Student: The target is pig dynein axonemal light chain 4, a small subunit of the motors that drive cilia. The site in question combines helices, strands and a short loop.

Target sequence: MGETEGKKDEADYKRLQTFPLVRHSDMPEEMRVETMELCVTACEKFSNNNESAAKMIKETMDKKFGSSWHVVIGEGFGFEITHEVKNLLYLYFGGTLAVCVWKCS

Starting nanobody: QVQLQESGGGLVQAGGSLRLSCTTSGFTSSIEVLSWFRQAPGEEREFVGAIFVLINRTDYADSVKGRFTISRDNAKNTFYLQMNSLKTEDTAVYYCAAGGYNDYVDPDDPYYVYWGQGTQVTVSS

Modelled complex:
Amino acid sequence: MGETEGKKDEADYKRLQTFPLVRHSDMPEEMRVETMELCVTACEKFSNNNESAAKMIKETMDKKFGSSWHVVIGEGFGFEITHEVKNLLYLYFGGTLAVCVWKCS
Amino acid sequence: QVQLQESGGGLVQAGGSLRLSCTTSGFTSSIEVLSWFRQAPGEEREFVGAIFVLINRTDYADSVKGRFTISRDNAKNTFYLQMNSLKTEDTAVYYCAAGGYNDYVDPDDPYYVYWGQGTQVTVSS
Repeated sequence: MGETEGKKDEADYKRLQTFPLVRHSDMPEEMRVETMELCVTACEKFSNNNESAAKMIKETMDKKFGSSWHVVIGEGFGFEITHEVKNLLYLYFGGTLAVCVWKCS
Repeated sequence: QVQLQESGGGLVQAGGSLRLSCTTSGFTSSIEVLSWFRQAPGEEREFVGAIFVLINRTDYADSVKGRFTISRDNAKNTFYLQMNSLKTEDTAVYYCAAGGYNDYVDPDDPYYVYWGQGTQVTVSS
């Protein structure tokens, strides 16, 4: 039985990265799916404006799941946050764009 | 240890059908994407389709939409590529792949992909 190590080929790799992938989440499954779909919608709608995408995500999450939600979208920076248990979603878009959504009152 | 194994390839006449299987084992991280690629001799490897496990959504290359369908076993150890209305252009080695997030592969680009060894599909006219 052959074994294939995780290898990044430029063409294959880019195709698989076109969808958001979860870096880390403790959300229940239904909530995670809804939140991921919202993130996709917001980032597609505001593909050149991360601040507008983040605002849409935050406002929608506040309405659906209660306040207060926080959102960071970007590349090339570090952050550290505290979140309420079962209220974190951290994902990557397009292999480079981080989207982190969390609740903290 | 991570393993992917394809099966179900073979020779089929144009217009026919085949079902490929991919069995996965040894993953310590959650698999987020299960996918099929293919490669004909002398060509680059080509995306066929994927299922995004965490949101249960599928995506297919335009060349196979409506003819190919990806599905999973409830146990999540096996996924399938159902190929209908096969054409001679579909002749290739088909590879399954599984991917997800893993910092250890590349912290600048933490997406990983593990590949099977491939199974030959030959469509004769």

Tutor: All structures and outcomes here are computed predictions, untested by experiment. Numbering runs sequentially along each chain, with no antibody scheme.

Student: What happens with D109R, Y111F and V113L in the binder's CDR3 loop?

Tutor: The starting design has no reliable placement on the target, so its contacts are unknown. Predicted binding is weaker. This variant is not reliably placed either, which leaves the cause open.

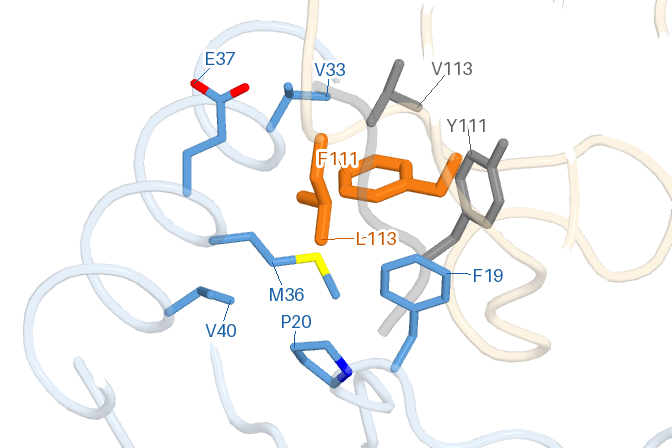
V113L and Y111F near target Phe19, Met36 and Glu37, with the old binder overlaid on the new pose, old side chains gray, new ones orange and target residues blue. The close-ups each come from a single predicted structure, whose polar contacts are dashed; some don't hold up in repeat predictions, and the text doesn't count them.

Student: And V113Y, from the starting design?

Tutor: Binder Val113 has no known partners. Swapping it for a large aromatic is predicted to impair binding, and the docking remains too uncertain to say why.

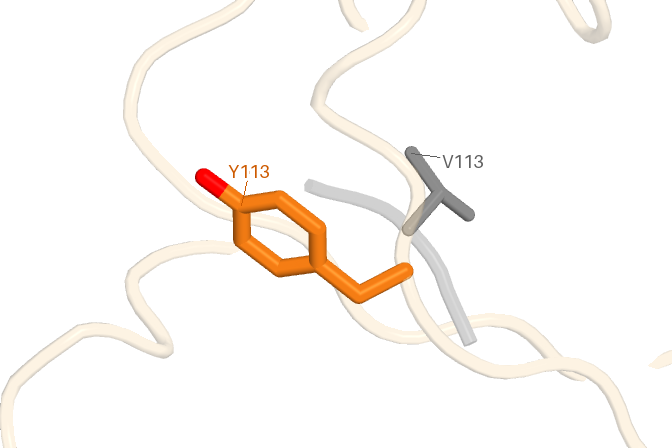
V113Y, with the old binder overlaid on the new pose and no target residue close enough to draw.

Student: What about I55L, in CDR2?

Tutor: The contacts of binder Ile55 are likewise unknown. Predicted binding is probably weaker. Leucine only moves a side-chain branch, and there is no dependable structure to interpret.

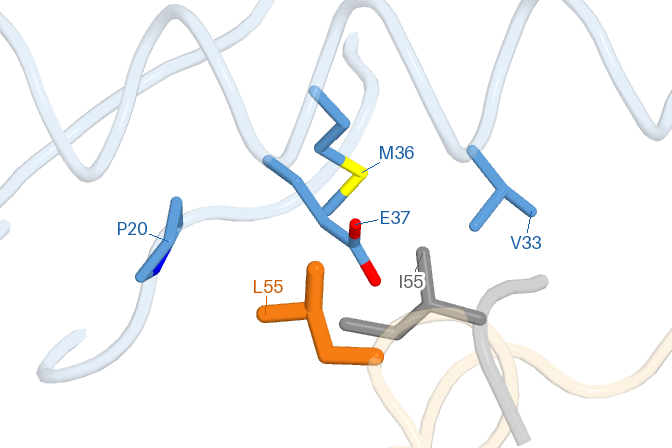
I55L beside target Pro20, Val33, Met36 and Glu37.

Student: How does V113L fare alone?

Tutor: It lengthens that same unplaced CDR3 valine by one carbon. Predicted binding is weaker, again without a trustworthy pose to explain it. The starting design remains the running best.

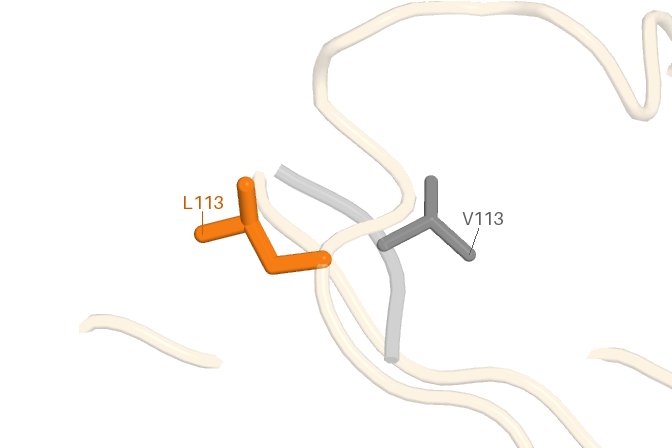
V113L, with the old binder overlaid on the new pose and no target residue within drawing range.

Student: What does E32Q do in CDR1?

Tutor: Binder Glu32 has no assignable contacts. The mutation is predicted to improve binding and becomes the running best. A credible pose emerges, with Gln32 resting against target Leu21 and Val22 and hydrogen-bonding to the Val22 backbone. A neutral amide probably suits this hydrophobic strand because it costs less to bury than a charge and can donate hydrogen bonds.

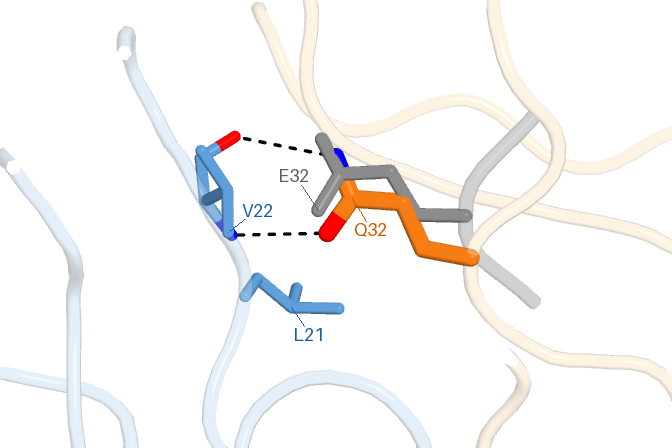
E32Q beside target Leu21 and Val22.

Student: Keeping that, what about D103P and Y112V in CDR3?

Tutor: Binder Asp103 forms a salt bridge with target Arg23, while Tyr112 grazes target Lys8. Predicted binding is stronger, so both mutations carry forward. Pro103 has no lasting contact, and Val112 only brushes target Lys8 and Tyr13. Elsewhere, binder Phe37 gains packing against target Leu16, and binder Ile55 against target Glu37. Proline may stiffen the loop helpfully, but neither mutation is tested alone.

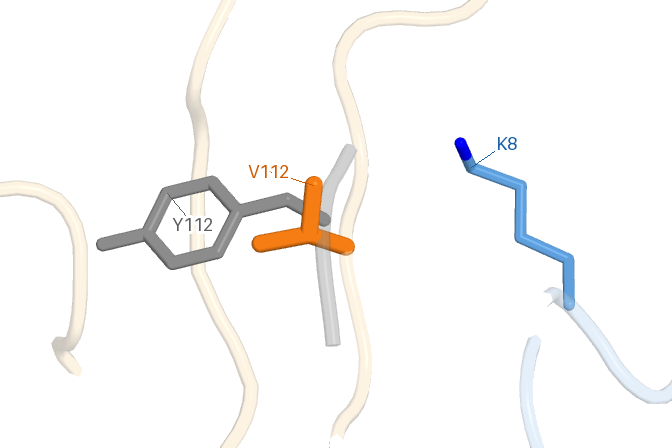
Y112V beside target Lys8.

Student: What comes of G99L, G100A and Y111F in the same loop?

Tutor: Binder Gly99 and Gly100 just reach target Leu16 and Leu21, respectively. Binder Tyr111 lies against target Tyr13, Gln17, Leu21 and Tyr92, with backbone-mediated hydrogen bonds to Lys8, Tyr13 and Gly95. Together the mutations are predicted to improve binding, and all join the running best.

Leu99 now covers target Leu16 and Leu21, while Ala100 has no steady partner. Phe111 keeps the backbone bond to target Tyr13 and meets Leu21, Val22 and Tyr92. Binder Arg57 and Tyr101 lose their packing against target Val40 and Tyr92, respectively. Filling the hydrophobic patch plausibly outweighs those losses, though the credit belongs to the set.

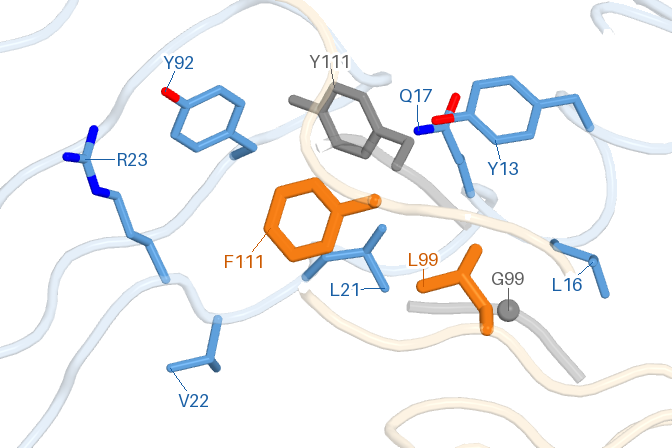
Y111F and G99L among target Tyr13, Leu16, Leu21, Val22 and Tyr92.

Student: Suppose CDR3 changes its charges, with Y101D and D109R?

Tutor: Binder Tyr101 leans on target Arg23, and binder Asp109 hydrogen-bonds to target Tyr13. Predicted binding is about the same, so the running best stands. In a shifted pose, Asp101 only skims target Val22, and Arg109 target Tyr13. New packing of binder Arg57 and Pro110 against target Val40 and Arg23 may compensate.

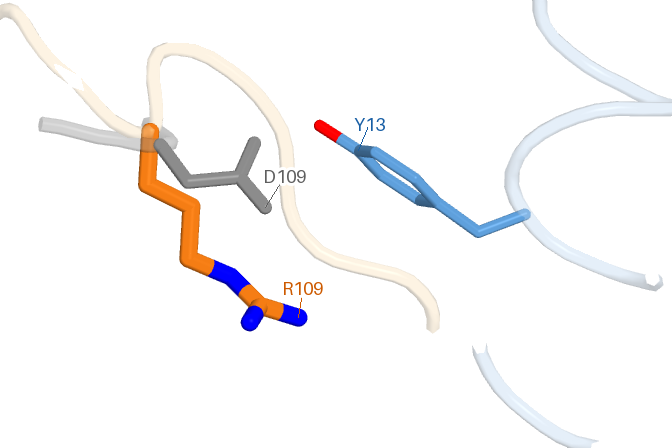
D109R near target Tyr13, with the old binder overlaid on the new pose.

Student: And D109R paired with V113L?

Tutor: Binder Asp109 has its bond to target Tyr13, and Val113 sits against target Tyr13 and Leu16. The pair leaves predicted binding essentially unchanged and is not kept. Arg109 forms a salt bridge with target Glu10 and lies against Tyr13, while Leu113 adds target Asp12. The pose moves, bringing binder Val33 and Phe47 onto target Leu16 and binder Arg45 onto target Lys8, but taking binder Leu99 off Leu16. The gains and the loss may cancel.

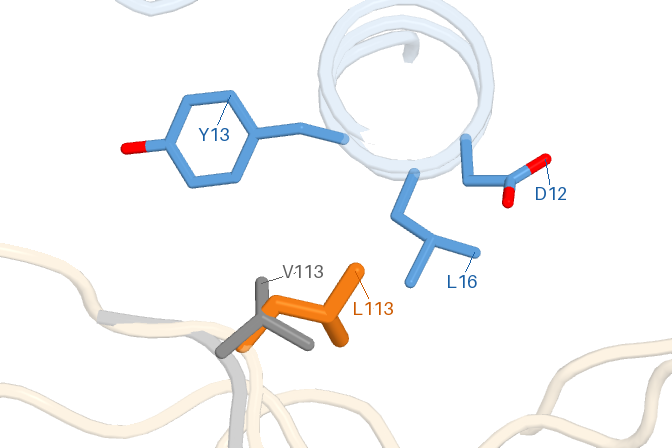
V113L beside target Asp12, Tyr13 and Leu16.

Student: What about Q32L with F111Y?

Tutor: Binder Gln32 holds target Leu21 and Val22, including that backbone hydrogen bond, and Phe111 contacts the same pair plus target Tyr13 and Tyr92. Predicted binding is far weaker, and the variant is dropped. It has no reliable pose at all. Since tyrosine at binder position 111 is compatible with earlier poses, losing the glutamine's hydrogen bond is the likelier cause, though this variant does not isolate it.

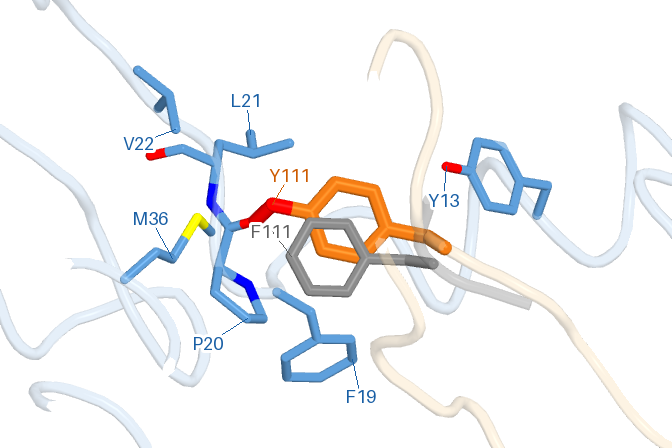
F111Y near target Tyr13, Phe19, Leu21 and Val22, with the old binder overlaid on the new pose.

Student: How about D109N with V113L?

Tutor: Again, binder Asp109 bonds to target Tyr13, and Val113 touches target Tyr13 and Leu16. This combination is predicted to impair binding and is set aside. Asn109 finds no stable partner, while Leu113 adds target Asp12. As the pose shifts, binder Val33 and Phe47 reach target Leu16, and binder Glu44 pairs with target Lys8. However, binder Gln32, Leu99 and Tyr101 lose their packing against target Leu21, Leu16 and Arg23, respectively. Unlike arginine, asparagine offers no salt bridge, which may leave such losses uncompensated.

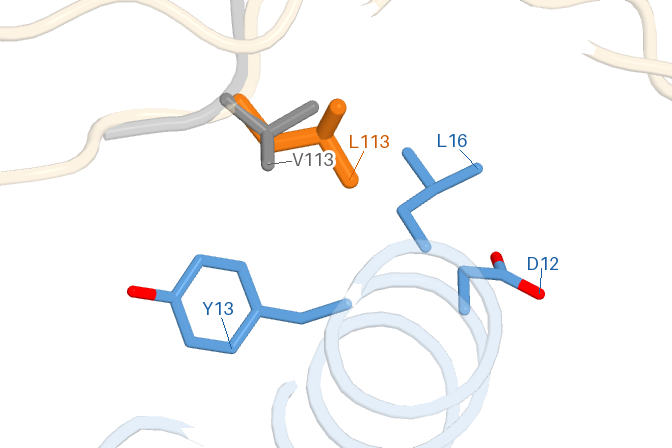
V113L with target Asp12, Tyr13 and Leu16.

Student: What if D109R comes with F52V, in CDR2?

Tutor: Binder Phe52 rests on target Phe19, and Asp109 still bonds to target Tyr13. Predicted binding is far stronger, making this the running best. Val52 keeps the Phe19 contact, and binder Phe47 now joins it. Arg109 pairs with target Glu10 and lies along Tyr13, while binder Phe111 lets go of target Val22. The smaller valine may let Phe19 settle closer to the nanobody's framework. Earlier variants with D109R bring no gain, which points to F52V or the combination.

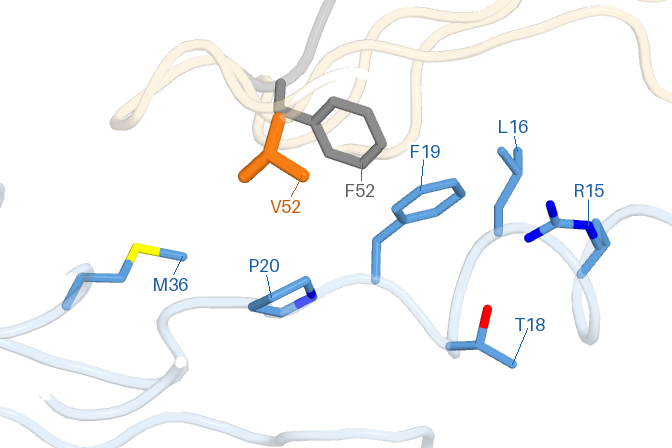
F52V among target Arg15, Leu16, Phe19, Pro20 and Met36.

Student: From there, what do A50W, L99I and F111M do?

Tutor: Binder Ala50, in CDR2, touches target Phe19. Leu99 contacts target Tyr13, Leu16 and Leu21, and Phe111 contacts target Leu21 and Tyr92. The trio is predicted to impair binding greatly, so none is kept.

Trp50 reaches target Phe19 and Pro20, Ile99 trades target Tyr13 for Phe19, and Met111 spreads over target Tyr13, Leu16, Gln17 and Leu21 but leaves Tyr92. The pose shifts, and binder Phe37, Arg45 and Phe47 lose target Asp12, Asp9 and Arg15, respectively. Although new polar contacts form, Arg45 ends up near target Lys8, another positive charge. The bulky tryptophan may displace the framework, but any of the mutations could contribute.

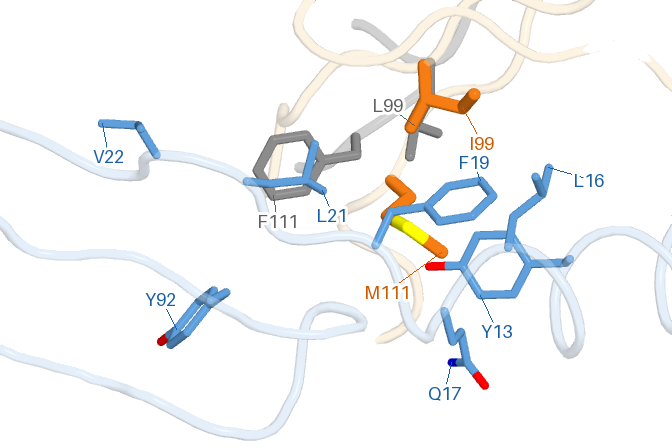
F111M and L99I among target Tyr13, Leu16, Phe19, Leu21 and Tyr92.

Student: And V52D with F111M?

Tutor: Binder Val52 sits against target Phe19, and Phe111 against target Leu21 and Tyr92. Predicted binding is much weaker, and the running best stays. Asp52 only grazes target Phe19, Pro20 and Met36, while Met111 contacts target Tyr13 and Leu21. Binder Arg57 gains target Val40, but binder Phe47 loses Phe19, and binder Leu54 loses target Arg32 and Val33. A charge probably fits this greasy patch poorly, though losing the ring at binder position 111 may also matter.

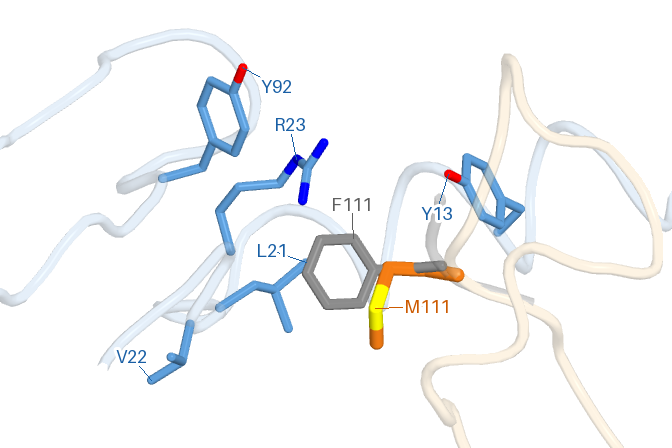
F111M beside target Tyr13, Leu21 and Tyr92.

Student: What about L99V, Y101D and F111Y?

Tutor: Binder Leu99 spans target Tyr13, Leu16 and Leu21, Tyr101 hydrogen-bonds to target Arg23, and Phe111 meets target Leu21 and Tyr92. There is little change in predicted binding, so these are not adopted. Val99 retains only Leu16, Asp101 just brushes target Val22, and binder Arg109 loses target Glu10 and Tyr13. Tyr111, however, keeps the ring's packing and adds backbone-mediated hydrogen bonds with target Tyr13, Leu21 and Val22. These may balance the losses, together with binder Arg57 and Pro110 reaching target Val40 and Arg23.

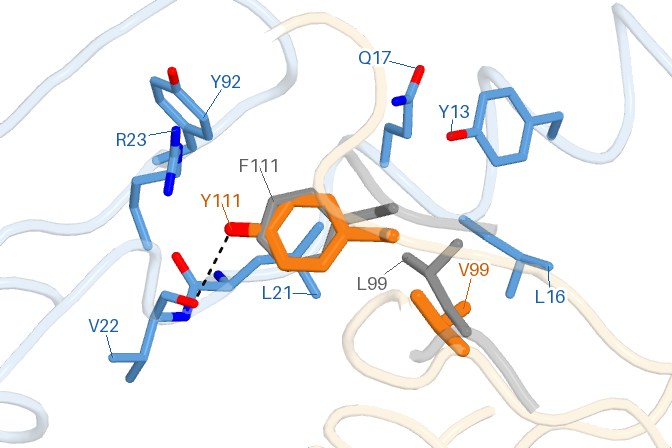
F111Y and L99V among target Tyr13, Leu16, Leu21, Val22 and Tyr92.

Student: Which design is best overall?

Tutor: The one carrying E32Q, F52V, G99L, G100A, D103P, D109R, Y111F and Y112V. Its predicted binding is far stronger than the starting design's, and its interface is modelled with confidence.

Final sequence: QVQLQESGGGLVQAGGSLRLSCTTSGFTSSIQVLSWFRQAPGEEREFVGAIVVLINRTDYADSVKGRFTISRDNAKNTFYLQMNSLKTEDTAVYYCAALAYNPYVDPDRPFVVYWGQGTQVTVSS

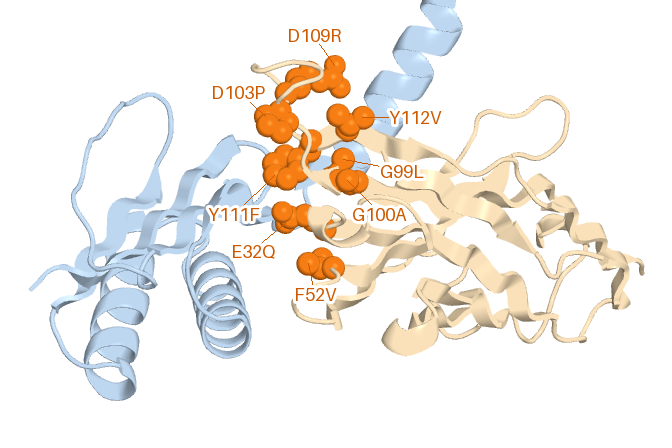
The final complex, with the target pale blue, the binder pale orange and side chains that differ from the start as orange spheres.

Student: So what does this target want from a binder?

Tutor: The predictions favor a hydrophobic center with matched charges around it. Binder Val33, Phe47, Ala50 and Val52 surround target Phe19, where compact, nonpolar side chains at positions 50 and 52 appear to fit best. Binder Leu99, Val113 and an aromatic ring at 111 cover target Tyr13, Leu16, Leu21 and Tyr92, while binder Leu54 and Ile55 lie on the target helix bearing Met36.

The clearest single preference is for glutamine at binder position 32, hydrogen-bonded to the backbone of target Val22. Around the edge, binder Arg45 pairs with target Asp9 and Asp12, Arg57 with target Glu44, Asp59 with target Arg15, and Arg109 with target Glu10.

The predictions disfavor glutamate at binder position 32 and show no benefit from enlarging Val113. Judging only from combined mutations, they also argue against leucine at 32, tryptophan at 50, aspartate at 52, asparagine at 109 and methionine at 111.